# Mutating a nanobody against Cas2

The target, the CRISPR-associated endoribonuclease Cas2 from a Clostridiaceae bacterium: MLVLVSYDVETKNLQGQRRLRKISRICLKYGIRVQNSVFECHVNASQKITLTQEILSVADLTCDSIRIYEMGNRYKGRVEHYGIKSTDDVKSDVIIV

The starting binder, a nanobody numbered sequentially rather than by an antibody scheme: QVQLVESGGGSVQAGGSLRLSCVASGDDFDLIWAGWFRQAPGKEREGVAALNNLNGNTYYADSVKGRFTVSLDNAKNTVYLQMNSLKPEDTALYYCAAVVFLLNPSSGPEFKFYWGQGTQVTVSA

Predicted starting complex, target first:
Amino acid sequence: MLVLVSYDVETKNLQGQRRLRKISRICLKYGIRVQNSVFECHVNASQKITLTQEILSVADLTCDSIRIYEMGNRYKGRVEHYGIKSTDDVKSDVIIV
Amino acid sequence: QVQLVESGGGSVQAGGSLRLSCVASGDDFDLIWAGWFRQAPGKEREGVAALNNLNGNTYYADSVKGRFTVSLDNAKNTVYLQMNSLKPEDTALYYCAAVVFLLNPSSGPEFKFYWGQGTQVTVSA
Repeated sequence: MLVLVSYDVETKNLQGQRRLRKISRICLKYGIRVQNSVFECHVNASQKITLTQEILSVADLTCDSIRIYEMGNRYKGRVEHYGIKSTDDVKSDVIIV
Repeated sequence: QVQLVESGGGSVQAGGSLRLSCVASGDDFDLIWAGWFRQAPGKEREGVAALNNLNGNTYYADSVKGRFTVSLDNAKNTVYLQMNSLKPEDTALYYCAAVVFLLNPSSGPEFKFYWGQGTQVTVSA
């Protein structure tokens, strides 16, 4: 299944940056970064449970916001991208606003 | 602080049933998320079942779907895993994990993540 992880981190200095880096490393085990804090992960049901646990073990839920969307098999053709960079160039963070 | 203690493991023949319990105890808290994981000898730990207590959604590994049920008794702060139609491949050490919201910690309210110590489940052919 495709799982979209959106992670909005409180960036009040180094601790928030470290959490974002750890979340990125976790999500990149299963997928790609498509925006600065948005990941597309390909997982089975067991891996989705593990992915959720790994994220929650790092997050600070008092100041972070995490959304995990399970996308069904009908997600092809339902994703639109606008901008200079494609999803294939996700590691560059060129869309930083 | 909160502690998670699993119980209900044991030996059973294939086709049998077991119910695992995970009791969360300690300071005043609310359970936010709970999960069951298992690790068989020589294998990596895998997610088995989970419950999001904020929206009531449940999640299951494909290998246990239709046979296992995760549930929560909020009054007892106890997470259950009902395991039916057990197979030898379900043999593993089963762990409980949870995210709690601490209501009155020394430094103010906060979310914390905890693991249990595990309970053994053995299914003989």

The site is a helical stretch of Cas2, from Ala45 to Ser57, and the following loop, which carries Leu61 and Thr62. The nanobody meets the early part of the helix mainly through its framework and CDR2, and the later part and the loop mainly through CDR3.

All structures and binding outcomes here are computer predictions, not measurements. Each mutant is built from, and compared with, the best design so far, called the incumbent.

## 1. Valine 99 to arginine

The predicted effect of changing valine 99 to arginine is strongly unfavorable for binding. Val99, in CDR3, rests against the target's Leu56, whereas the mutant has no reliable docked position. A long, charged side chain is probably a poor partner for that leucine. Valine stays.

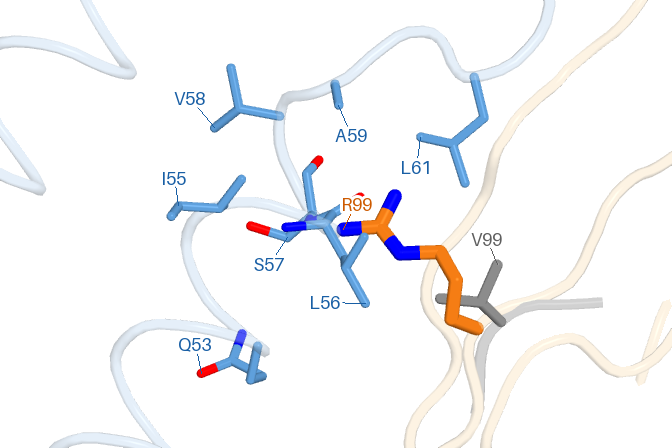
Valine 99 (gray) to arginine (orange), overlaid on the incumbent's pose near target residues (blue) including Leu56 and Leu61. Dashes in these pictures mark polar contacts in a single prediction; the discussion ignores those that don't recur across predictions.

## 2. Phenylalanine 113 to tryptophan

Mutating phenylalanine 113 to tryptophan is classed as reducing predicted affinity. Phe113, also in CDR3, lies across Gln53 and Ser57 of the target helix. With tryptophan the complex cannot be modelled with confidence, so the idea that the double ring is too bulky remains an inference. The incumbent stands.

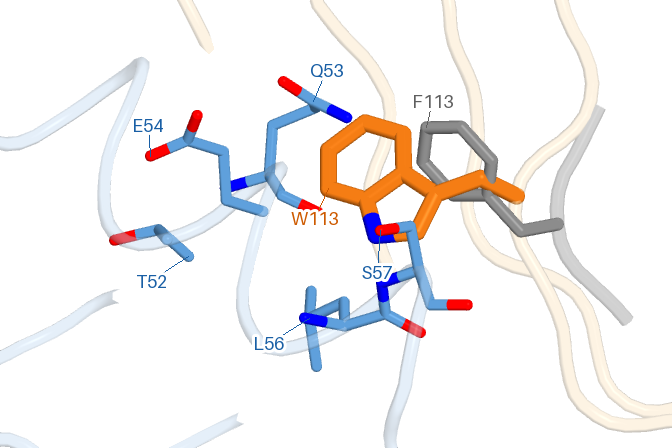
Phenylalanine 113 to tryptophan, overlaid on the incumbent's pose beside target Gln53, Leu56 and Ser57.

## 3. Phenylalanine 111 to isoleucine

If phenylalanine 111 becomes isoleucine, predicted binding stays about the same. The CDR3 phenylalanine covers the target's Leu61 and Thr62, but the mutant docks differently, with Ile111 against Ile49, Thr52 and Gln53 on the helix. The tie therefore does not show that isoleucine suits the loop, and the mutation is not kept.

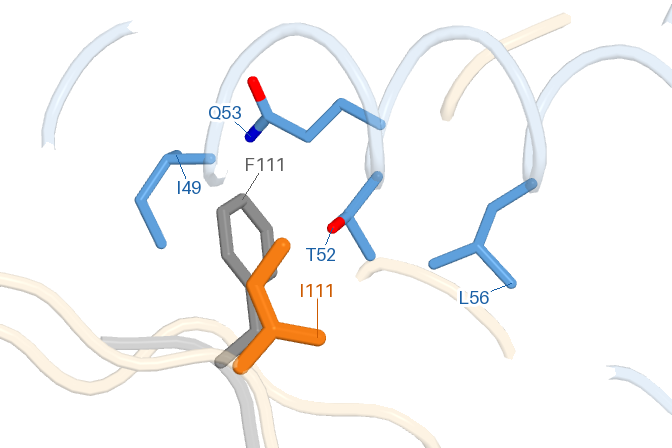
Phenylalanine 111 to isoleucine, with the old binder overlaid on the new pose near target Ile49, Thr52 and Gln53.

## 4. Glutamate 110 to aspartate

Changing glutamate 110 to aspartate is expected to leave binding much as it is. Glu110, in CDR3, only grazes the target's Thr62. The shorter aspartate sits near the target's Asp60, bringing two negative charges together at no evident cost. Glutamate is retained.

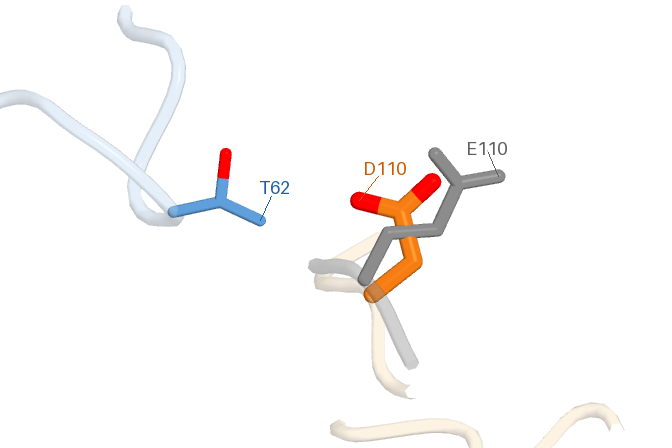
Glutamate 110 to aspartate, shown with target Thr62.

## 5. Valine 99 to leucine

With valine 99 changed to leucine, the modelled interaction strengthens. Leucine keeps the contact with the target's Leu56, and the binder's Phe113 now reaches that residue too. The extra carbon plausibly completes a small hydrophobic cluster around Leu56. This mutant becomes the incumbent.

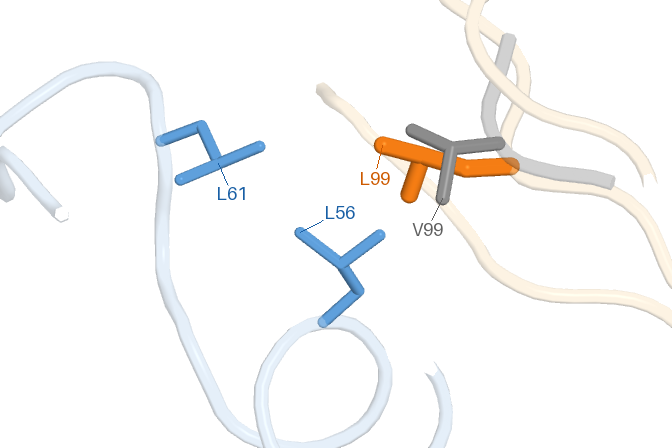
Valine 99 to leucine, beside target Leu56 and Leu61.

## 6. Phenylalanine 111 to threonine

The computed effect of changing phenylalanine 111 to threonine is highly unfavorable for binding. The ring that covers the target's Leu61 and Thr62 is gone, and no dependable binding arrangement emerges. Threonine is probably too small and polar to take over the job. The mutation is discarded.

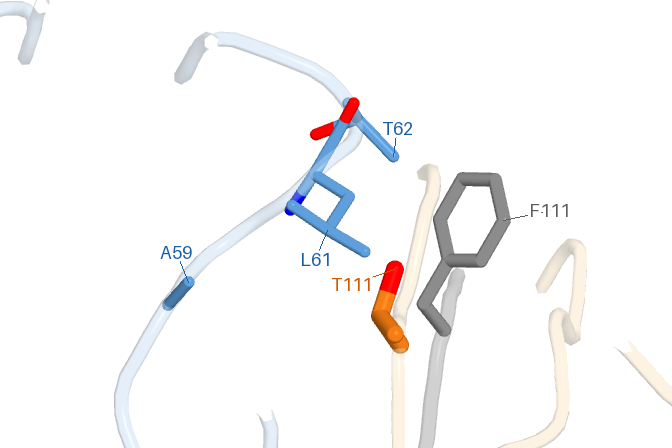
Phenylalanine 111 to threonine, overlaid on the incumbent's pose near target Ala59, Leu61 and Thr62.

## 7. Phenylalanine 111 to tyrosine

Mutating phenylalanine 111 to tyrosine counts as affinity-enhancing in the prediction. Tyrosine preserves the aromatic ring and lies against the same target residues, Leu61 and Thr62. Its hydroxyl makes no identified hydrogen bond to the target, so the contacts do not explain the gain. Tyr111 joins Leu99 in the incumbent.

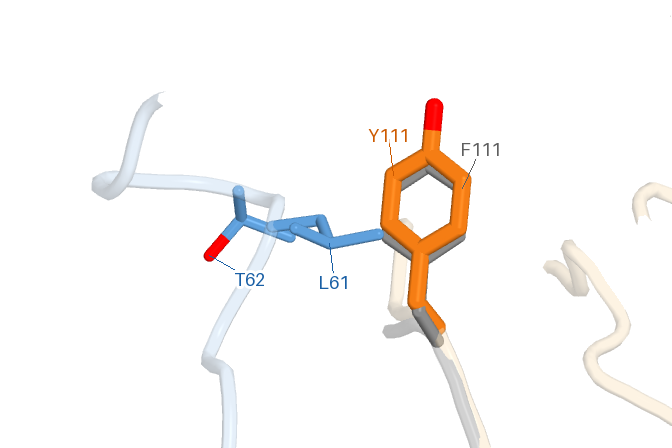
Phenylalanine 111 to tyrosine, beside target Leu61 and Thr62.

## 8. Proline 105 to serine

If proline 105 is replaced by serine, computed binding hardly changes. Neither residue at this CDR3 position touches the target consistently. Proline restricts the backbone more than serine does, but that restraint seems to matter little here. Proline remains.

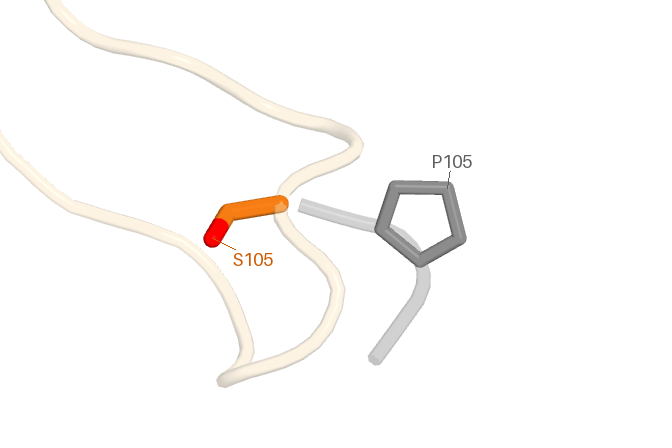
Proline 105 to serine, with the old binder overlaid on the new pose and no target residue close enough to draw.

## 9. Phenylalanine 113 to isoleucine

Changing phenylalanine 113 to isoleucine is expected to weaken binding greatly. In the incumbent, Phe113 spans the target's Gln53, Leu56 and Ser57. Isoleucine keeps the latter two but loses Gln53, and the binder shifts. It is hydrophobic, but branching next to the backbone may give it the wrong shape for this surface. Phenylalanine stays.

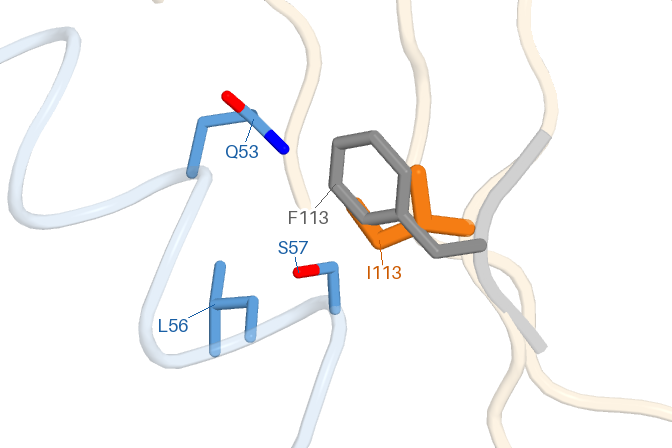
Phenylalanine 113 to isoleucine, beside target Gln53, Leu56 and Ser57.

## 10. Phenylalanine 113 to tyrosine

When phenylalanine 113 becomes tyrosine, the predicted hold on the target weakens. Both rings touch the target's Gln53, Leu56 and Ser57, so the contacts alone give no reason. The hydroxyl may be crowded, or may give up water without finding a partner. The incumbent is unchanged.

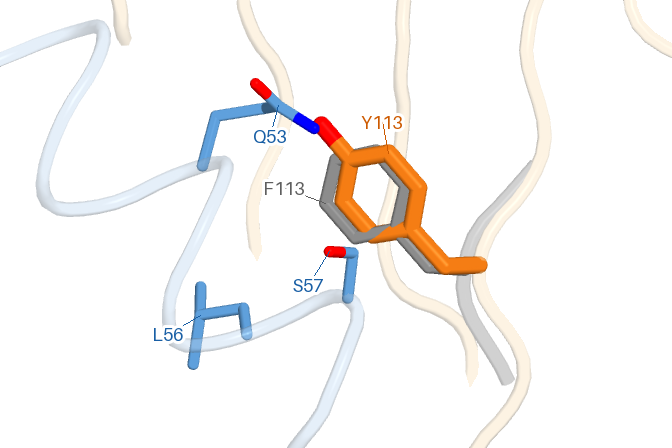
Phenylalanine 113 to tyrosine, with target Gln53, Leu56 and Ser57.

## 11. Phenylalanine 113 to glutamine

The modelled effect of changing phenylalanine 113 to glutamine is very unfavorable for binding. Glutamine hydrogen-bonds to both the backbone and the side chain of the target's Gln53 and still touches Ser57, but it loses Leu56. The new bonds apparently cannot repay the lost nonpolar packing, perhaps because they merely replace bonds to water. The mutant is set aside.

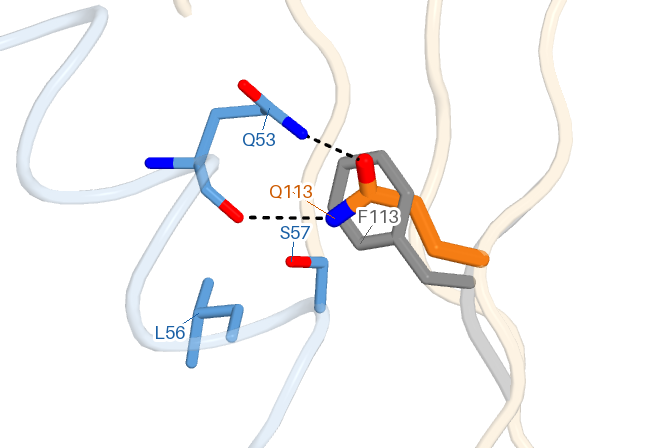
Phenylalanine 113 to glutamine, near target Gln53, Leu56 and Ser57.

## 12. Phenylalanine 101 to arginine

Mutating phenylalanine 101 to arginine is classed as enhancing predicted affinity. This CDR3 position has no consistent contact with the target before or after, so the interface offers no direct explanation. An effect on the conformation of CDR3 is possible but unproven. The incumbent now carries Leu99, Arg101 and Tyr111.

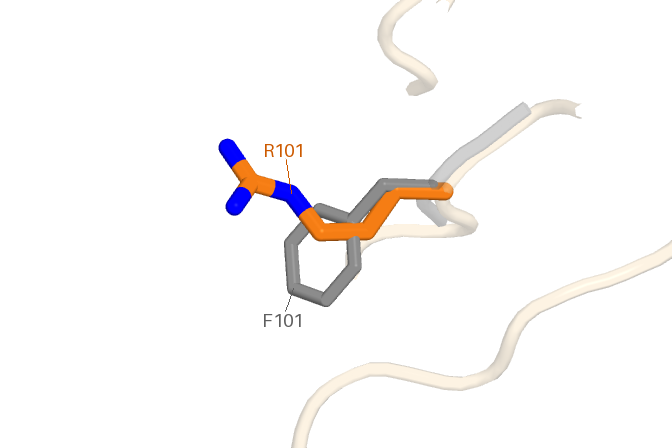
Phenylalanine 101 to arginine, with no target residue near enough to draw.

## 13. Tyrosine 111 to leucine

If tyrosine 111 is changed to leucine, modelled binding weakens. Leucine still meets the target's Leu61 but no longer touches Thr62. A flat ring seems better able to cover this loop than a smaller aliphatic side chain. Tyrosine is retained.

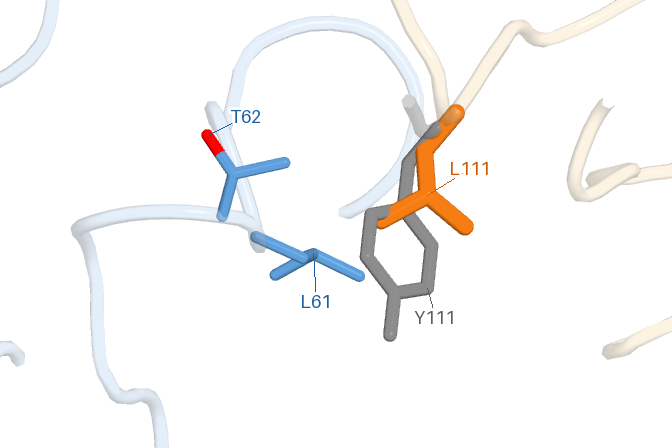
Tyrosine 111 to leucine, beside target Leu61 and Thr62.

## 14. Phenylalanine 113 to leucine

Changing phenylalanine 113 to leucine is expected to leave binding about as it is. Leucine gives up the target's Ser57 but holds both Gln53 and Leu56, a pair that neither isoleucine nor glutamine keeps intact. Like phenylalanine, it is nonpolar and branches one carbon farther out than isoleucine, which suggests that shape matters more than aromaticity here. With no gain, Phe113 stays.

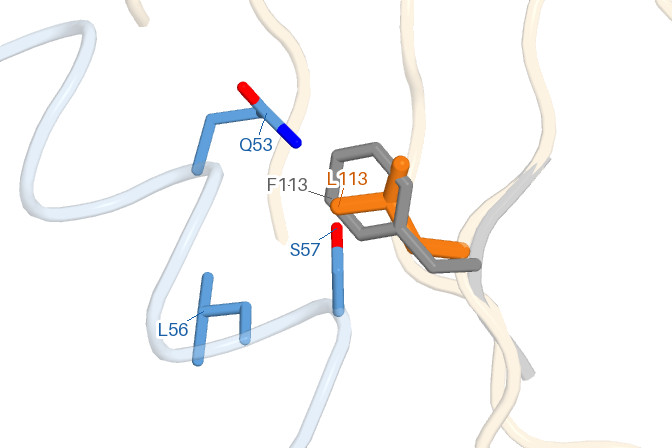
Phenylalanine 113 to leucine, with target Gln53, Leu56 and Ser57.

## 15. Tyrosine 59 to phenylalanine

When tyrosine 59 becomes phenylalanine, the computed interaction persists essentially unchanged. Either ring at this CDR2 position leans on the target's Ile49, so the hydroxyl appears dispensable. The incumbent keeps Tyr59.

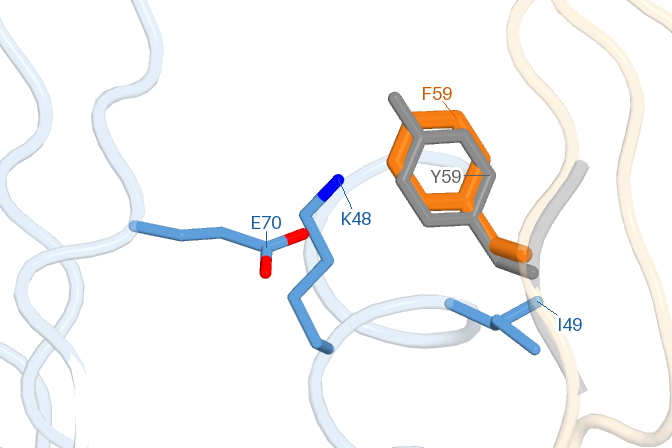
Tyrosine 59 to phenylalanine, near target Lys48, Ile49 and Glu70.

## 16. Tyrosine 111 to phenylalanine

The predicted effect of changing tyrosine 111 back to phenylalanine is neutral for binding. Both rings cover the target's Leu61 and Thr62. This reverses mutant 7, now with Arg101 present, yet does not undo its gain. The hydroxyl's advantage may therefore be marginal or depend on the rest of CDR3. Tyrosine remains.

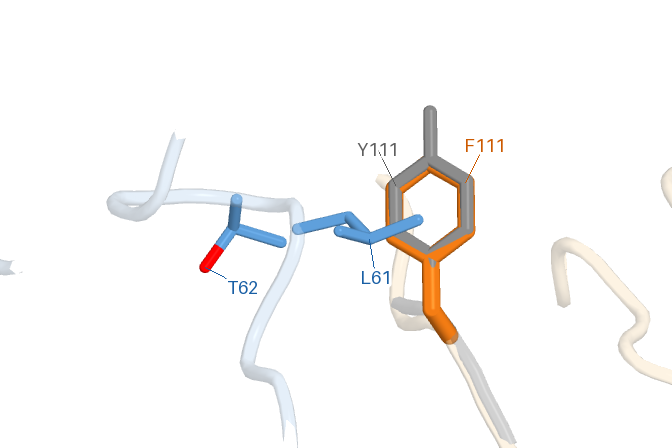
Tyrosine 111 to phenylalanine, beside target Leu61 and Thr62.

## 17. Leucine 99 to tyrosine

Mutating leucine 99 to tyrosine counts as affinity-neutral in the prediction. Tyrosine keeps the target's Leu56, reaches its Leu61 and hydrogen-bonds to the backbone of its Ala59. Elsewhere, the binder's Trp33 gains contact with target Ile49. The position evidently has room for a ring, but the added contacts bring no clear benefit, and leucine stays.

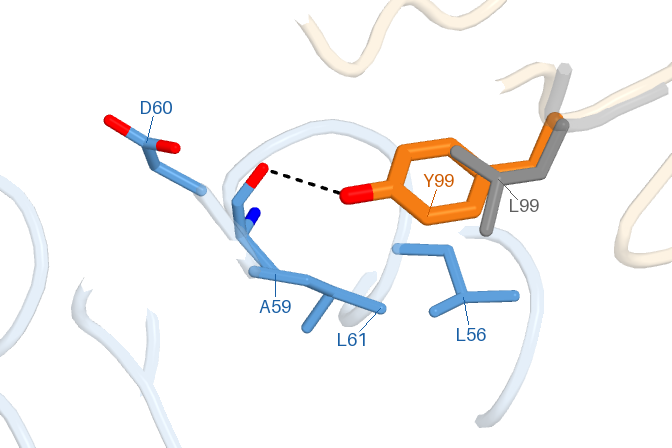
Leucine 99 to tyrosine, among target Leu56, Ala59, Asp60 and Leu61.

## What Cas2 asks of a binder

The best design overall is mutant 12: QVQLVESGGGSVQAGGSLRLSCVASGDDFDLIWAGWFRQAPGKEREGVAALNNLNGNTYYADSVKGRFTVSLDNAKNTVYLQMNSLKPEDTALYYCAALVRLLNPSSGPEYKFYWGQGTQVTVSA

It combines valine 99 to leucine, phenylalanine 101 to arginine and phenylalanine 111 to tyrosine. Its interface is modelled with confidence, and its predicted binding is far better than that of the starting nanobody.

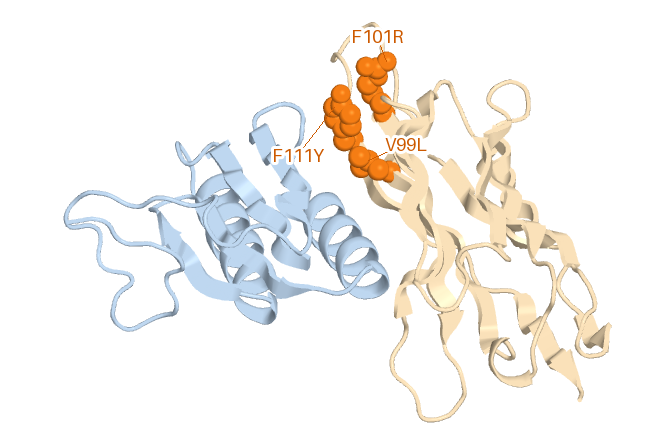
The final complex, with the target pale blue, the binder pale orange and the side chains that differ from the start as orange spheres.

The predictions favor a largely nonpolar binding surface. The binder's Phe37, Ala50 and Tyr59 surround target Ile49, while Trp33, Phe37 and Trp115 meet target Gln53. Binder Ala61 touches target Ser46, and binder Gly47 makes backbone hydrogen bonds to target Ser46 and Thr50. Of these binder positions only 59 is tested, and either tyrosine or phenylalanine serves.

In CDR3, position 99 does best with leucine or tyrosine against target Leu56. Position 111 favors an aromatic ring across target Leu61 and Thr62. Position 113 is selective, preferring phenylalanine or leucine against target Gln53 and Leu56. Arginine is favored at 101, for reasons the contacts do not reveal.

The same predictions argue against arginine at 99, threonine or leucine at 111, and tryptophan, tyrosine, isoleucine or glutamine at 113. On this site they favor well-fitted hydrophobic side chains, and do not reward giving up that fit to gain hydrogen bonds.